The target is a nucleotidyltransferase family protein from Bacteroidota.

Target sequence: MDIFDEEIIKLFAALNDNNVLYIVVGGLAINLHGYDRFTGDVDVWLKDTSANRKNLRQAFVDCDMPDYPMLETMQFVPGWTDFHLNNSVRLDIMTDMKGIDNYSFDECLEMAATAELEDTIIPFLHISQLIDNKKAVDRPKDQLDVIALKRIQEMREQETDLENNIDNDHDEDRSYKGRKR

Starting minibinder: SKKELTDEQKEEYKKLYKKLLKKYKKFFGEEMEEMIKIVIAEFLEEYLDDRGLSTEGIDWEEWAND

Predicted structure:
């Protein structure tokens, strides 16, 4: 599955346009953190309020999915209550996240990483929280995910240390101090 | 009820399995091969199930060793 598929971006654009509060989790979040592993679905953690559920329902309509009145009242059970985008990619919606019970949804959204896909801003779960979630679920694929995410976390720490050394290097006689971005 | 894979579909997904196996062995290291085989099989089983296709009767170890 191409995570930059037109129908996936259309979904996220509709979510944002309708002020839906969500955080991308699961395999897509792992891809956005930089681990390119196979994923066949989109996993979204939805803030569970009546207003947000109404906004989600409108977002479905806006991206040419069916109108599902039951979105406002149903219990989301991953693997049982799944939806499909128009390209047949499965959309899994969940309102509870195993292994990160010490954070509220709003705290996780504030901490979330963001990606830009064709001018659409997508929040995805902070790497530490994603690791904690995967450890709690602990299937074989989650165990591989933890290994990959810890490697990314370690690489980010090494990059931060390198940037701090560059930032702390007061030898500015060299002309390498161009724009850094 | 789910449909069985055709011989053409089996060949297509066998190629995908081997591609993923090679990719993940490079990423995780060869010592992880047995766990990688399990995980790729699980990914493909879920993917095909969502599309109404059965993986019953697929020998994943045979696909890995082609």
């Amino acid at each position: 599955m191409d995570i930059f598929d037109e129908e996936i971006i259309k979904l996220f654009a509709a979510l944002n346009d309708n002020n839906v509060l969500y955080i991308v989790v699961g395999g897509l979040a792992i891809n956005l953190h930089g681990y390119d592993r196979f994923t066949g679905d989109v996993d979204v953690w939805l803030k569970d309020t009546s207003a947000n559920r109404k906004n989600l329902r409108q977002a479905f309509v806006d991206c040419d999915m069916p109108d599902y009145p039951m979105l406002e009242t149903m219990q989301f059970v991953p693997g049982w209550t799944d939806f499909h985008l128009n390209n047949s990619v499965r959309l899994d919606i969940m309102t509870d996240m195993k292994g990160i019970d010490n954070y509220s949804f709003d705290e996780c959204l504030e901490m979330a990483a963001t990606a830009e896909l064709e001018d659409t801003i997508i929040p995805f779960l902070h790497i530490s929280q994603l690791i904690d979630n995967k450890k709690a679920v602990d299937r074989p694929k989650d165990q591989l995910d933890v290994i990959a995410l810890k490697r990314i976390q370690e690489m980010r720490e090494q990059e931060t240390d390198l940037e701090n050394n560059i930032d702390n290097d007061h030898d500015e006689d060299r002309s390498y101090k161009g724009r850094k971005r | 009820s789910k449909k069985e894979l055709t011989d053409e579909q089996k060949e297509e997904y066998k190629k995908l399995y081997k591609k993923l196996l090679k990719k993940y062995k490079k990423f995780f290291g060869e010592e992880m091969e047995e766990m990688i085989k399990i995980v790729i099989a699980e990914f493909l089983e879920e993917y095909l199930d969502d599309r109404g296709l059965s993986t019953e009767g697929i020998d994943w170890e045979e696909w890995a060793n082609d």

Every structure and binding effect described here was predicted by computation rather than measured.

## Design 1: Y24F and I36F

Together, Y24F and I36F greatly weakened predicted binding. In the binder's first helix, Y24 had rested against target R37 and hydrogen-bonded to the backbone of target F38, while I36, in the second helix, had grazed target L144. No reliable complex emerged. Losing the tyrosine hydroxyl may have mattered, as may the added bulk at 36. The starting design remained the parent sequence.

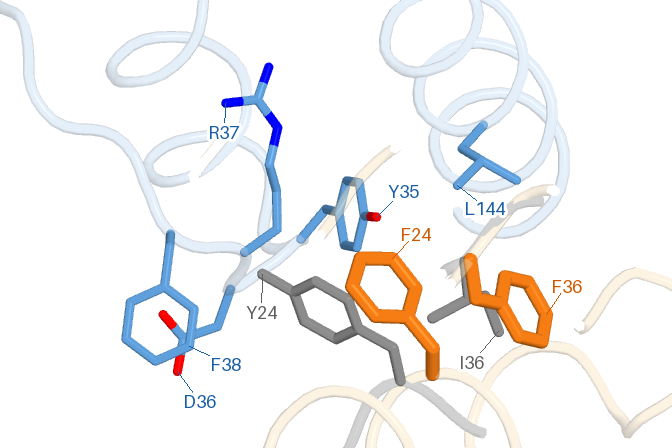
Y24F and I36F near target R37, F38 and L144, with old side chains gray, new ones orange and target residues blue. Only one of the repeated predictions is pictured each time, with dashes for its possible hydrogen bonds; only those that persist from model to model count as bonds in the text.

## Design 2: E46L

For E46L, the prediction was reduced binding. The binder's second-helix glutamate had formed a salt bridge with target K141, which leucine only brushed. Losing that charge pair probably explained the decline, and the mutation was dropped.

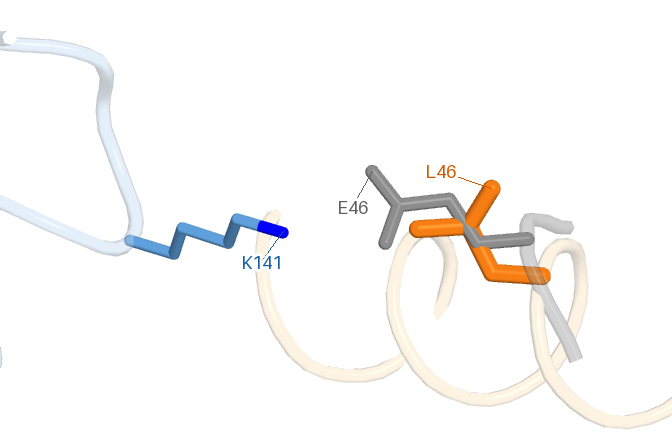
E46L beside target K141.

## Design 3: Y47W and R51K

The variant with Y47W and R51K was predicted to bind worse than the parent sequence. In helix 2, tryptophan kept the tyrosine's packing on target F38 and also reached G40, while lysine lost the arginine's faint touch on target S88. The contacts offered no clear explanation, and neither mutation was kept.

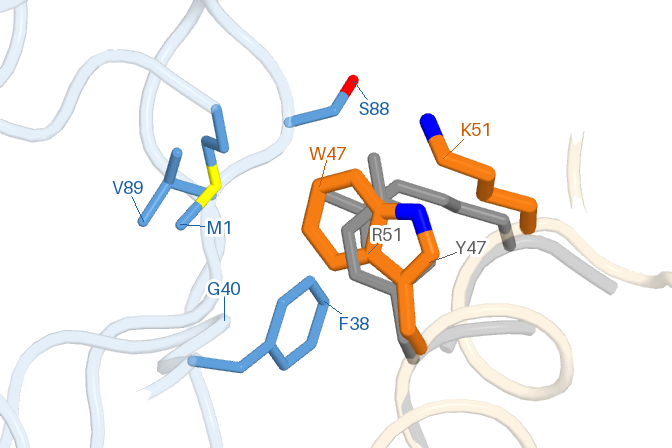
Y47W and R51K near target F38, G40 and S88.

## Design 4: M35F and R51E

M35F with R51E was expected to weaken binding. Binder M35, in helix 2, had lain against target Q143 and L144, and phenylalanine added P140. However, binder I38 lost its hold on that proline, and E51 made no lasting contact. Either the rigid ring or the charge reversal could have been responsible, and both were discarded.

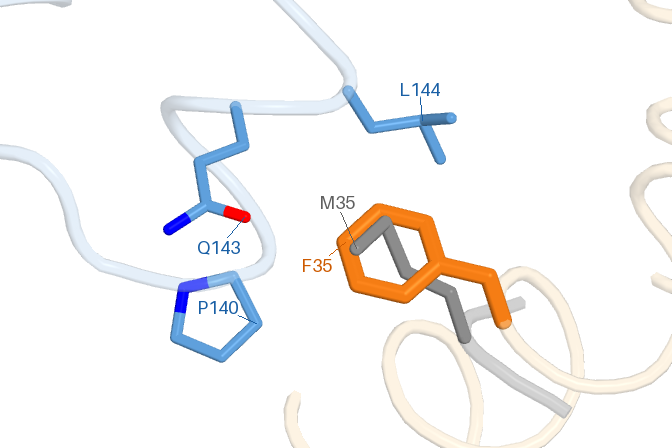
M35F beside target P140, Q143 and L144.

## Design 5: D50W and R51T

Computationally, the binder carrying D50W and R51T bound less well than the parent sequence. In helix 2, D50 had formed a salt bridge with target R90, despite lying near the similarly charged target D82. Tryptophan packed against target D82, H84 and R90 and hydrogen-bonded to the S88 backbone, while T51 had no stable partner. Broader contact may not have repaid the lost salt bridge, and the pair was dropped.

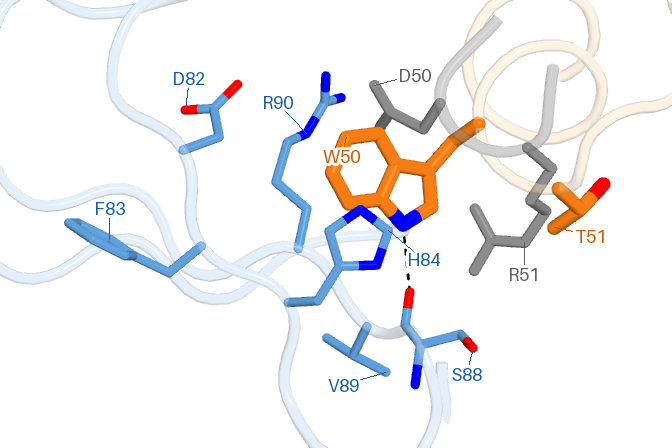
D50W and R51T near target D82, H84, S88 and R90.

## Design 6: M35W

On its own, M35W weakened predicted binding and was not kept. Tryptophan retained the contact with target Q143 but lost L144, although binder L44 and Y47 gained packing elsewhere. As in design 4, an aromatic replacement brought no benefit, suggesting that flexible methionine fitted this target helix better.

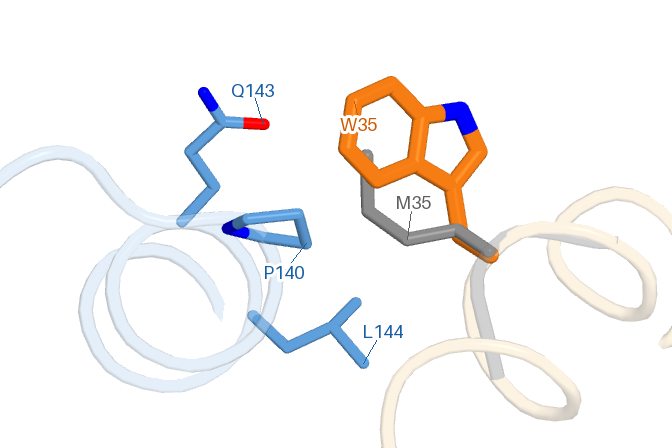
M35W beside target P140, Q143 and L144.

## Design 7: L20I and E42Y

For L20I with E42Y, the prediction was sharply reduced binding. In helix 1, isoleucine packed on target F38 as leucine had. In helix 2, tyrosine settled against target K141, which glutamate had barely reached, and binder I38 lost target P140. These modest changes did not explain so large a decline. The parent sequence stayed unchanged.

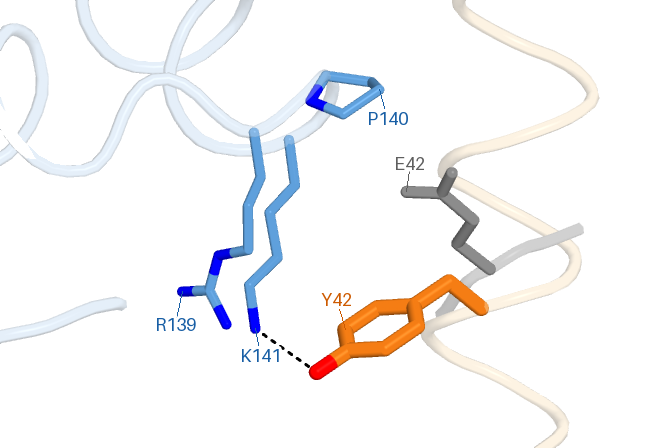
E42Y near target R139, P140 and K141.

## Design 8: F27L

The F27L variant was predicted to bind about as well as the parent sequence and was not adopted. At this helix 1 position, leucine gave up the packing on target A148 but kept Y35 and a backbone hydrogen bond to target R151. A smaller hydrophobic side chain apparently sufficed to hold the parent's level.

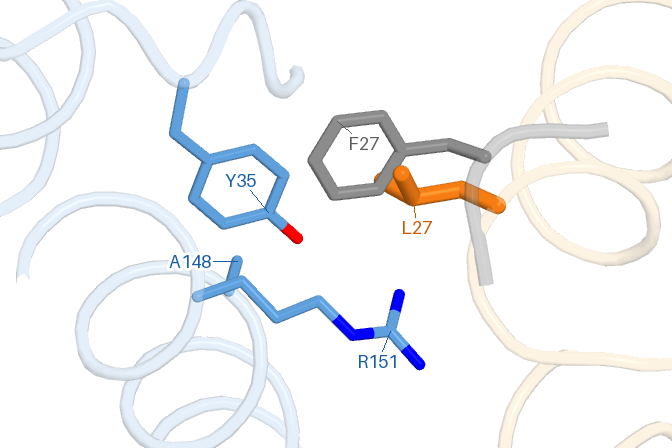
F27L beside target Y35, A148 and R151.

## Design 9: I36F and E42V

I36F with E42V was expected to weaken binding severely. Both original helix 2 residues had only skimmed the target, I36 at L144 and E42 at P140 and K141, yet the variant could not be placed with confidence. I36F also appeared in design 1, which cast suspicion on the ring, but it was never tested alone. Both mutations were dropped.

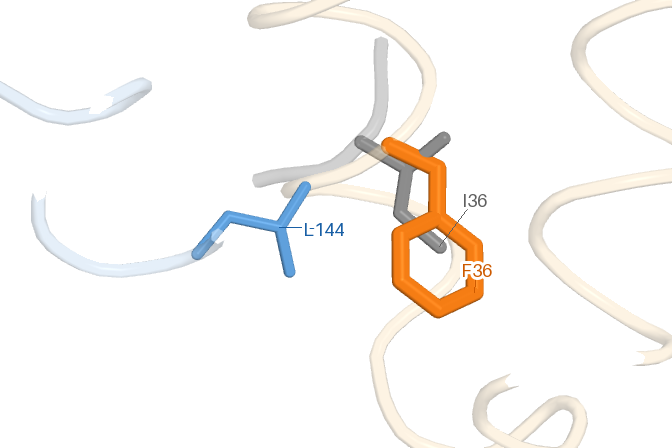
I36F beside target L144.

## Design 10: L16N and Y47F

In the model, the binder carrying L16N and Y47F bound less well than the parent sequence. Asparagine lost the leucine's slight contact from helix 1 to target F38, while F47 still packed there. The cost could have come from the polar residue at 16 or the missing hydroxyl at 47. Neither was retained.

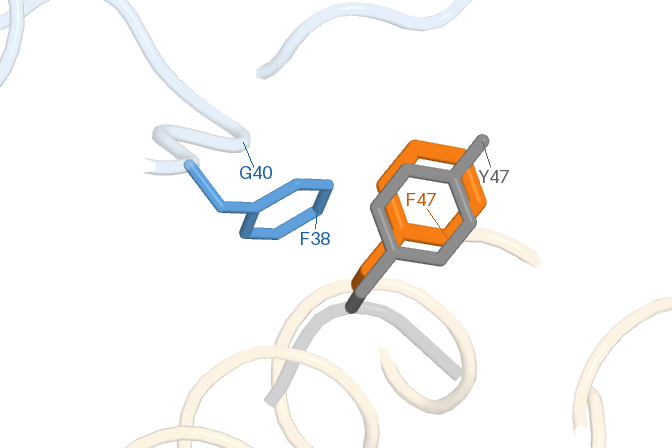
Y47F near target F38 and G40.

## Design 11: L44F

L44F weakened predicted binding and was set aside. Leucine in helix 2 had lightly touched target F38, but phenylalanine found no consistent contact. The larger ring may have fitted poorly, although so faint a lost contact explained little.

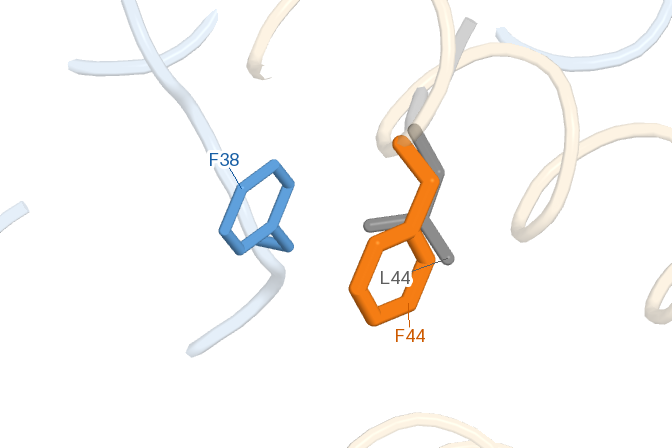
L44F beside target F38.

## Design 12: F28E and L44V

For F28E with L44V, the prediction was greatly reduced binding, and no trustworthy complex formed. Binder F28, in helix 1, had occupied a hydrophobic patch made of target Y35, L144, I147 and A148. Placing a charge there was probably costly, though shortening binder L44 near target F38 may have contributed. Both were discarded.

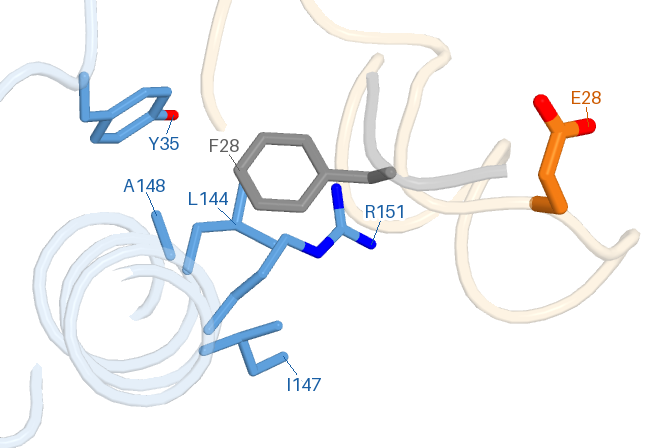
F28E, laid onto the parent's pose, among target Y35, L144, I147 and A148.

## Design 13: F28L

The F28L variant was predicted to bind worse than the parent sequence. Leucine still met target Y35, L144 and A148 and gained a backbone hydrogen bond to R151, but it no longer reached I147. The patch seemed to need an aromatic ring's size as well as hydrophobicity, and F28 stayed.

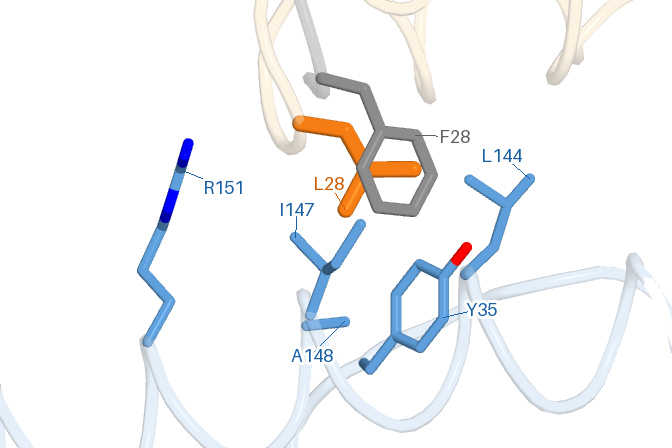
F28L among target Y35, L144, I147, A148 and R151.

## Design 14: V39I

V39I was expected to weaken binding drastically. Valine in helix 2 had nestled against target P140, K141 and L144, whereas isoleucine yielded no dependable binding arrangement. Such an effect from one extra methylene suggested a snug site with no spare room. Valine was retained.

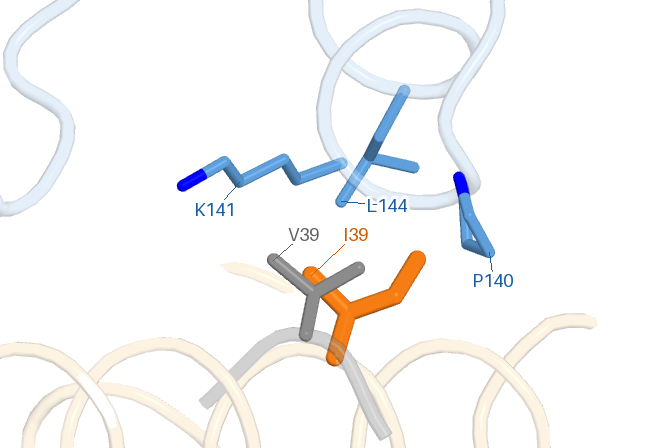
V39I beside target P140, K141 and L144.

## Design 15: I38E and F43E

Computationally, the binder carrying I38E and F43E bound better than the parent sequence. In helix 2, F43 had packed against target R37, F38 and K141. Glutamate kept the F38 contact and formed salt bridges with both basic residues. Binder E38 gave up the isoleucine's contact with target P140, while binder L44 and Y47 gained packing on target F38 and G40, respectively. Charge complementarity was a plausible cause, but neither mutation was tested alone. This design became the parent sequence.

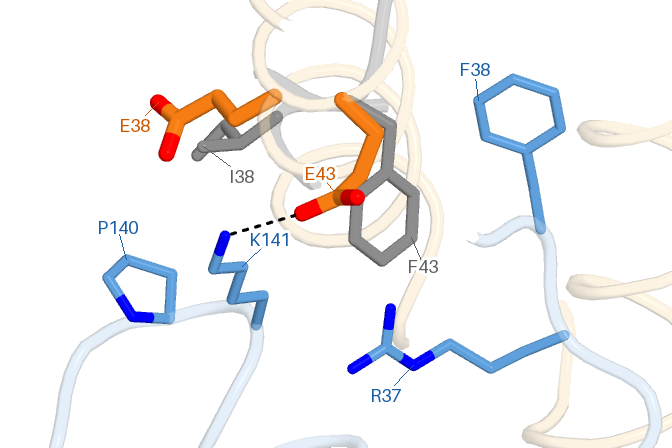
I38E and F43E near target R37, F38, P140 and K141.

## Design 16: F27Y

F27Y strengthened predicted binding and was carried forward. Tyrosine preserved the packing on target Y35 and A148 and the backbone hydrogen bond to R151, and it now also lay against that arginine. Since leucine had been neutral here, the gain may have come from tyrosine's longer, polar-tipped reach toward R151.

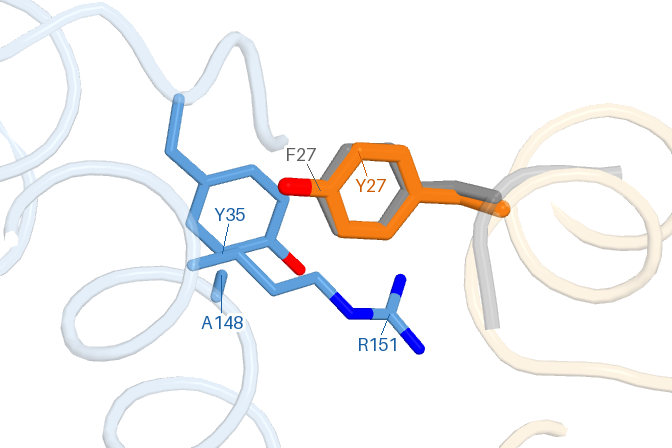
F27Y beside target Y35, A148 and R151.

## Design 17: L20Q

For L20Q, the prediction was much weaker binding. Glutamine still packed on target F38 and added a hydrogen bond to its backbone, but binder Y24 lost its own bond to that backbone and binder L44 lost its F38 contact. New packing by binder L16 and Y24 did not compensate. The amide may have competed with Y24 and unsettled the hydrophobic cluster, and the mutation was dropped.

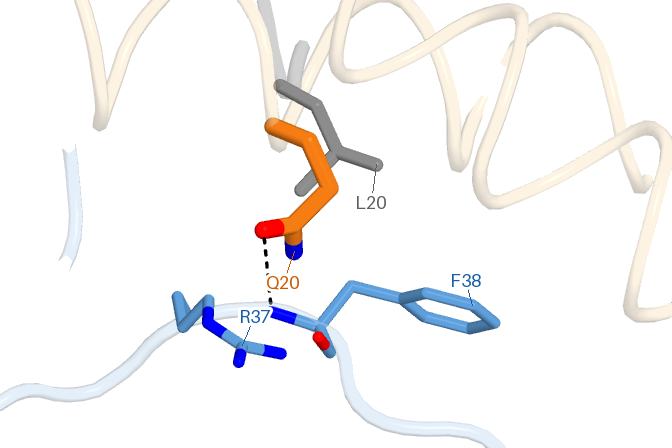
L20Q beside target R37 and F38.

## Design 18: F28Y

The F28Y variant was predicted to bind better than the parent sequence and replaced it. Tyrosine kept the packing on target Y35, L144 and I147, though not A148, and added hydrogen bonds to Y35 and the L144 backbone. Elsewhere, binder D50 gained a hydrogen bond to target H84, and binder Y47 lost target G40. Unlike leucine or glutamate, tyrosine could apparently both fill the patch and satisfy nearby polar groups.

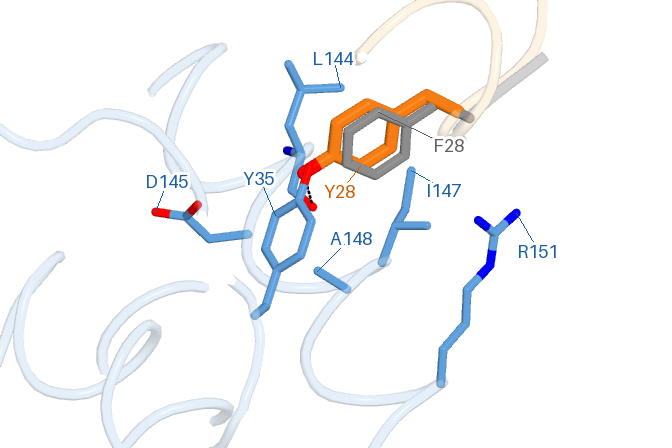
F28Y among target Y35, L144, I147 and A148.

## What the predictions favor

Design 18 was the best overall, combining F27Y, F28Y, I38E and F43E. It was predicted to bind far better than the starting design, with a confidently modelled interface.

Final sequence: SKKELTDEQKEEYKKLYKKLLKKYKKYYGEEMEEMIKEVIAEELEEYLDDRGLSTEGIDWEEWAND

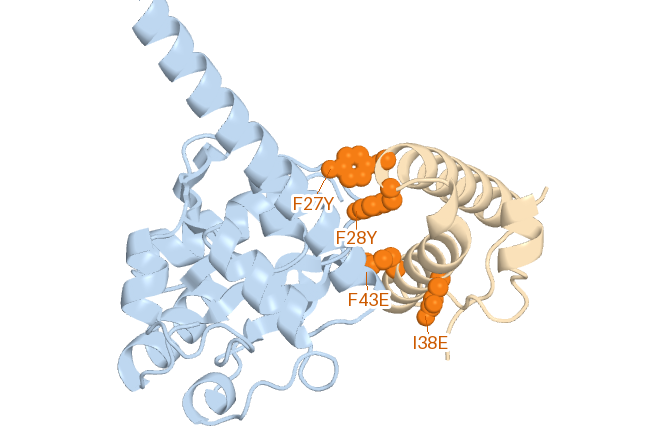
The final complex, with the target pale blue, the binder pale orange and side chains that differ from the start as orange spheres.

In the binder's first helix, the predictions favored tyrosines at 27 and 28, set against target Y35 and the helix running through L144 to R151. Around target F38, they favored keeping hydrophobic L20, L44 and Y47, with Y24 bonded to the target's backbone and K23 paired with target D36. Against target P140 and L144, flexible M35 and compact V39 were preferred.

The target's basic residues appeared to suit acidic partners. In the final model, binder E43, introduced alongside E38, paired with target K141. Binder E46 had switched from K141 to R90, which also paired with binder D50.

The predictions argued against extra bulk at binder positions 35, 39 and 44, a smaller side chain at 28, a polar amide at 20 and removal of the charge at 46. Paired mutations raised less certain concerns about a ring at 36, a charge at 28 and losing the acid at 50. New contacts seemed to help most when they matched the target's chemistry and left the existing hydrogen bonds and core packing intact.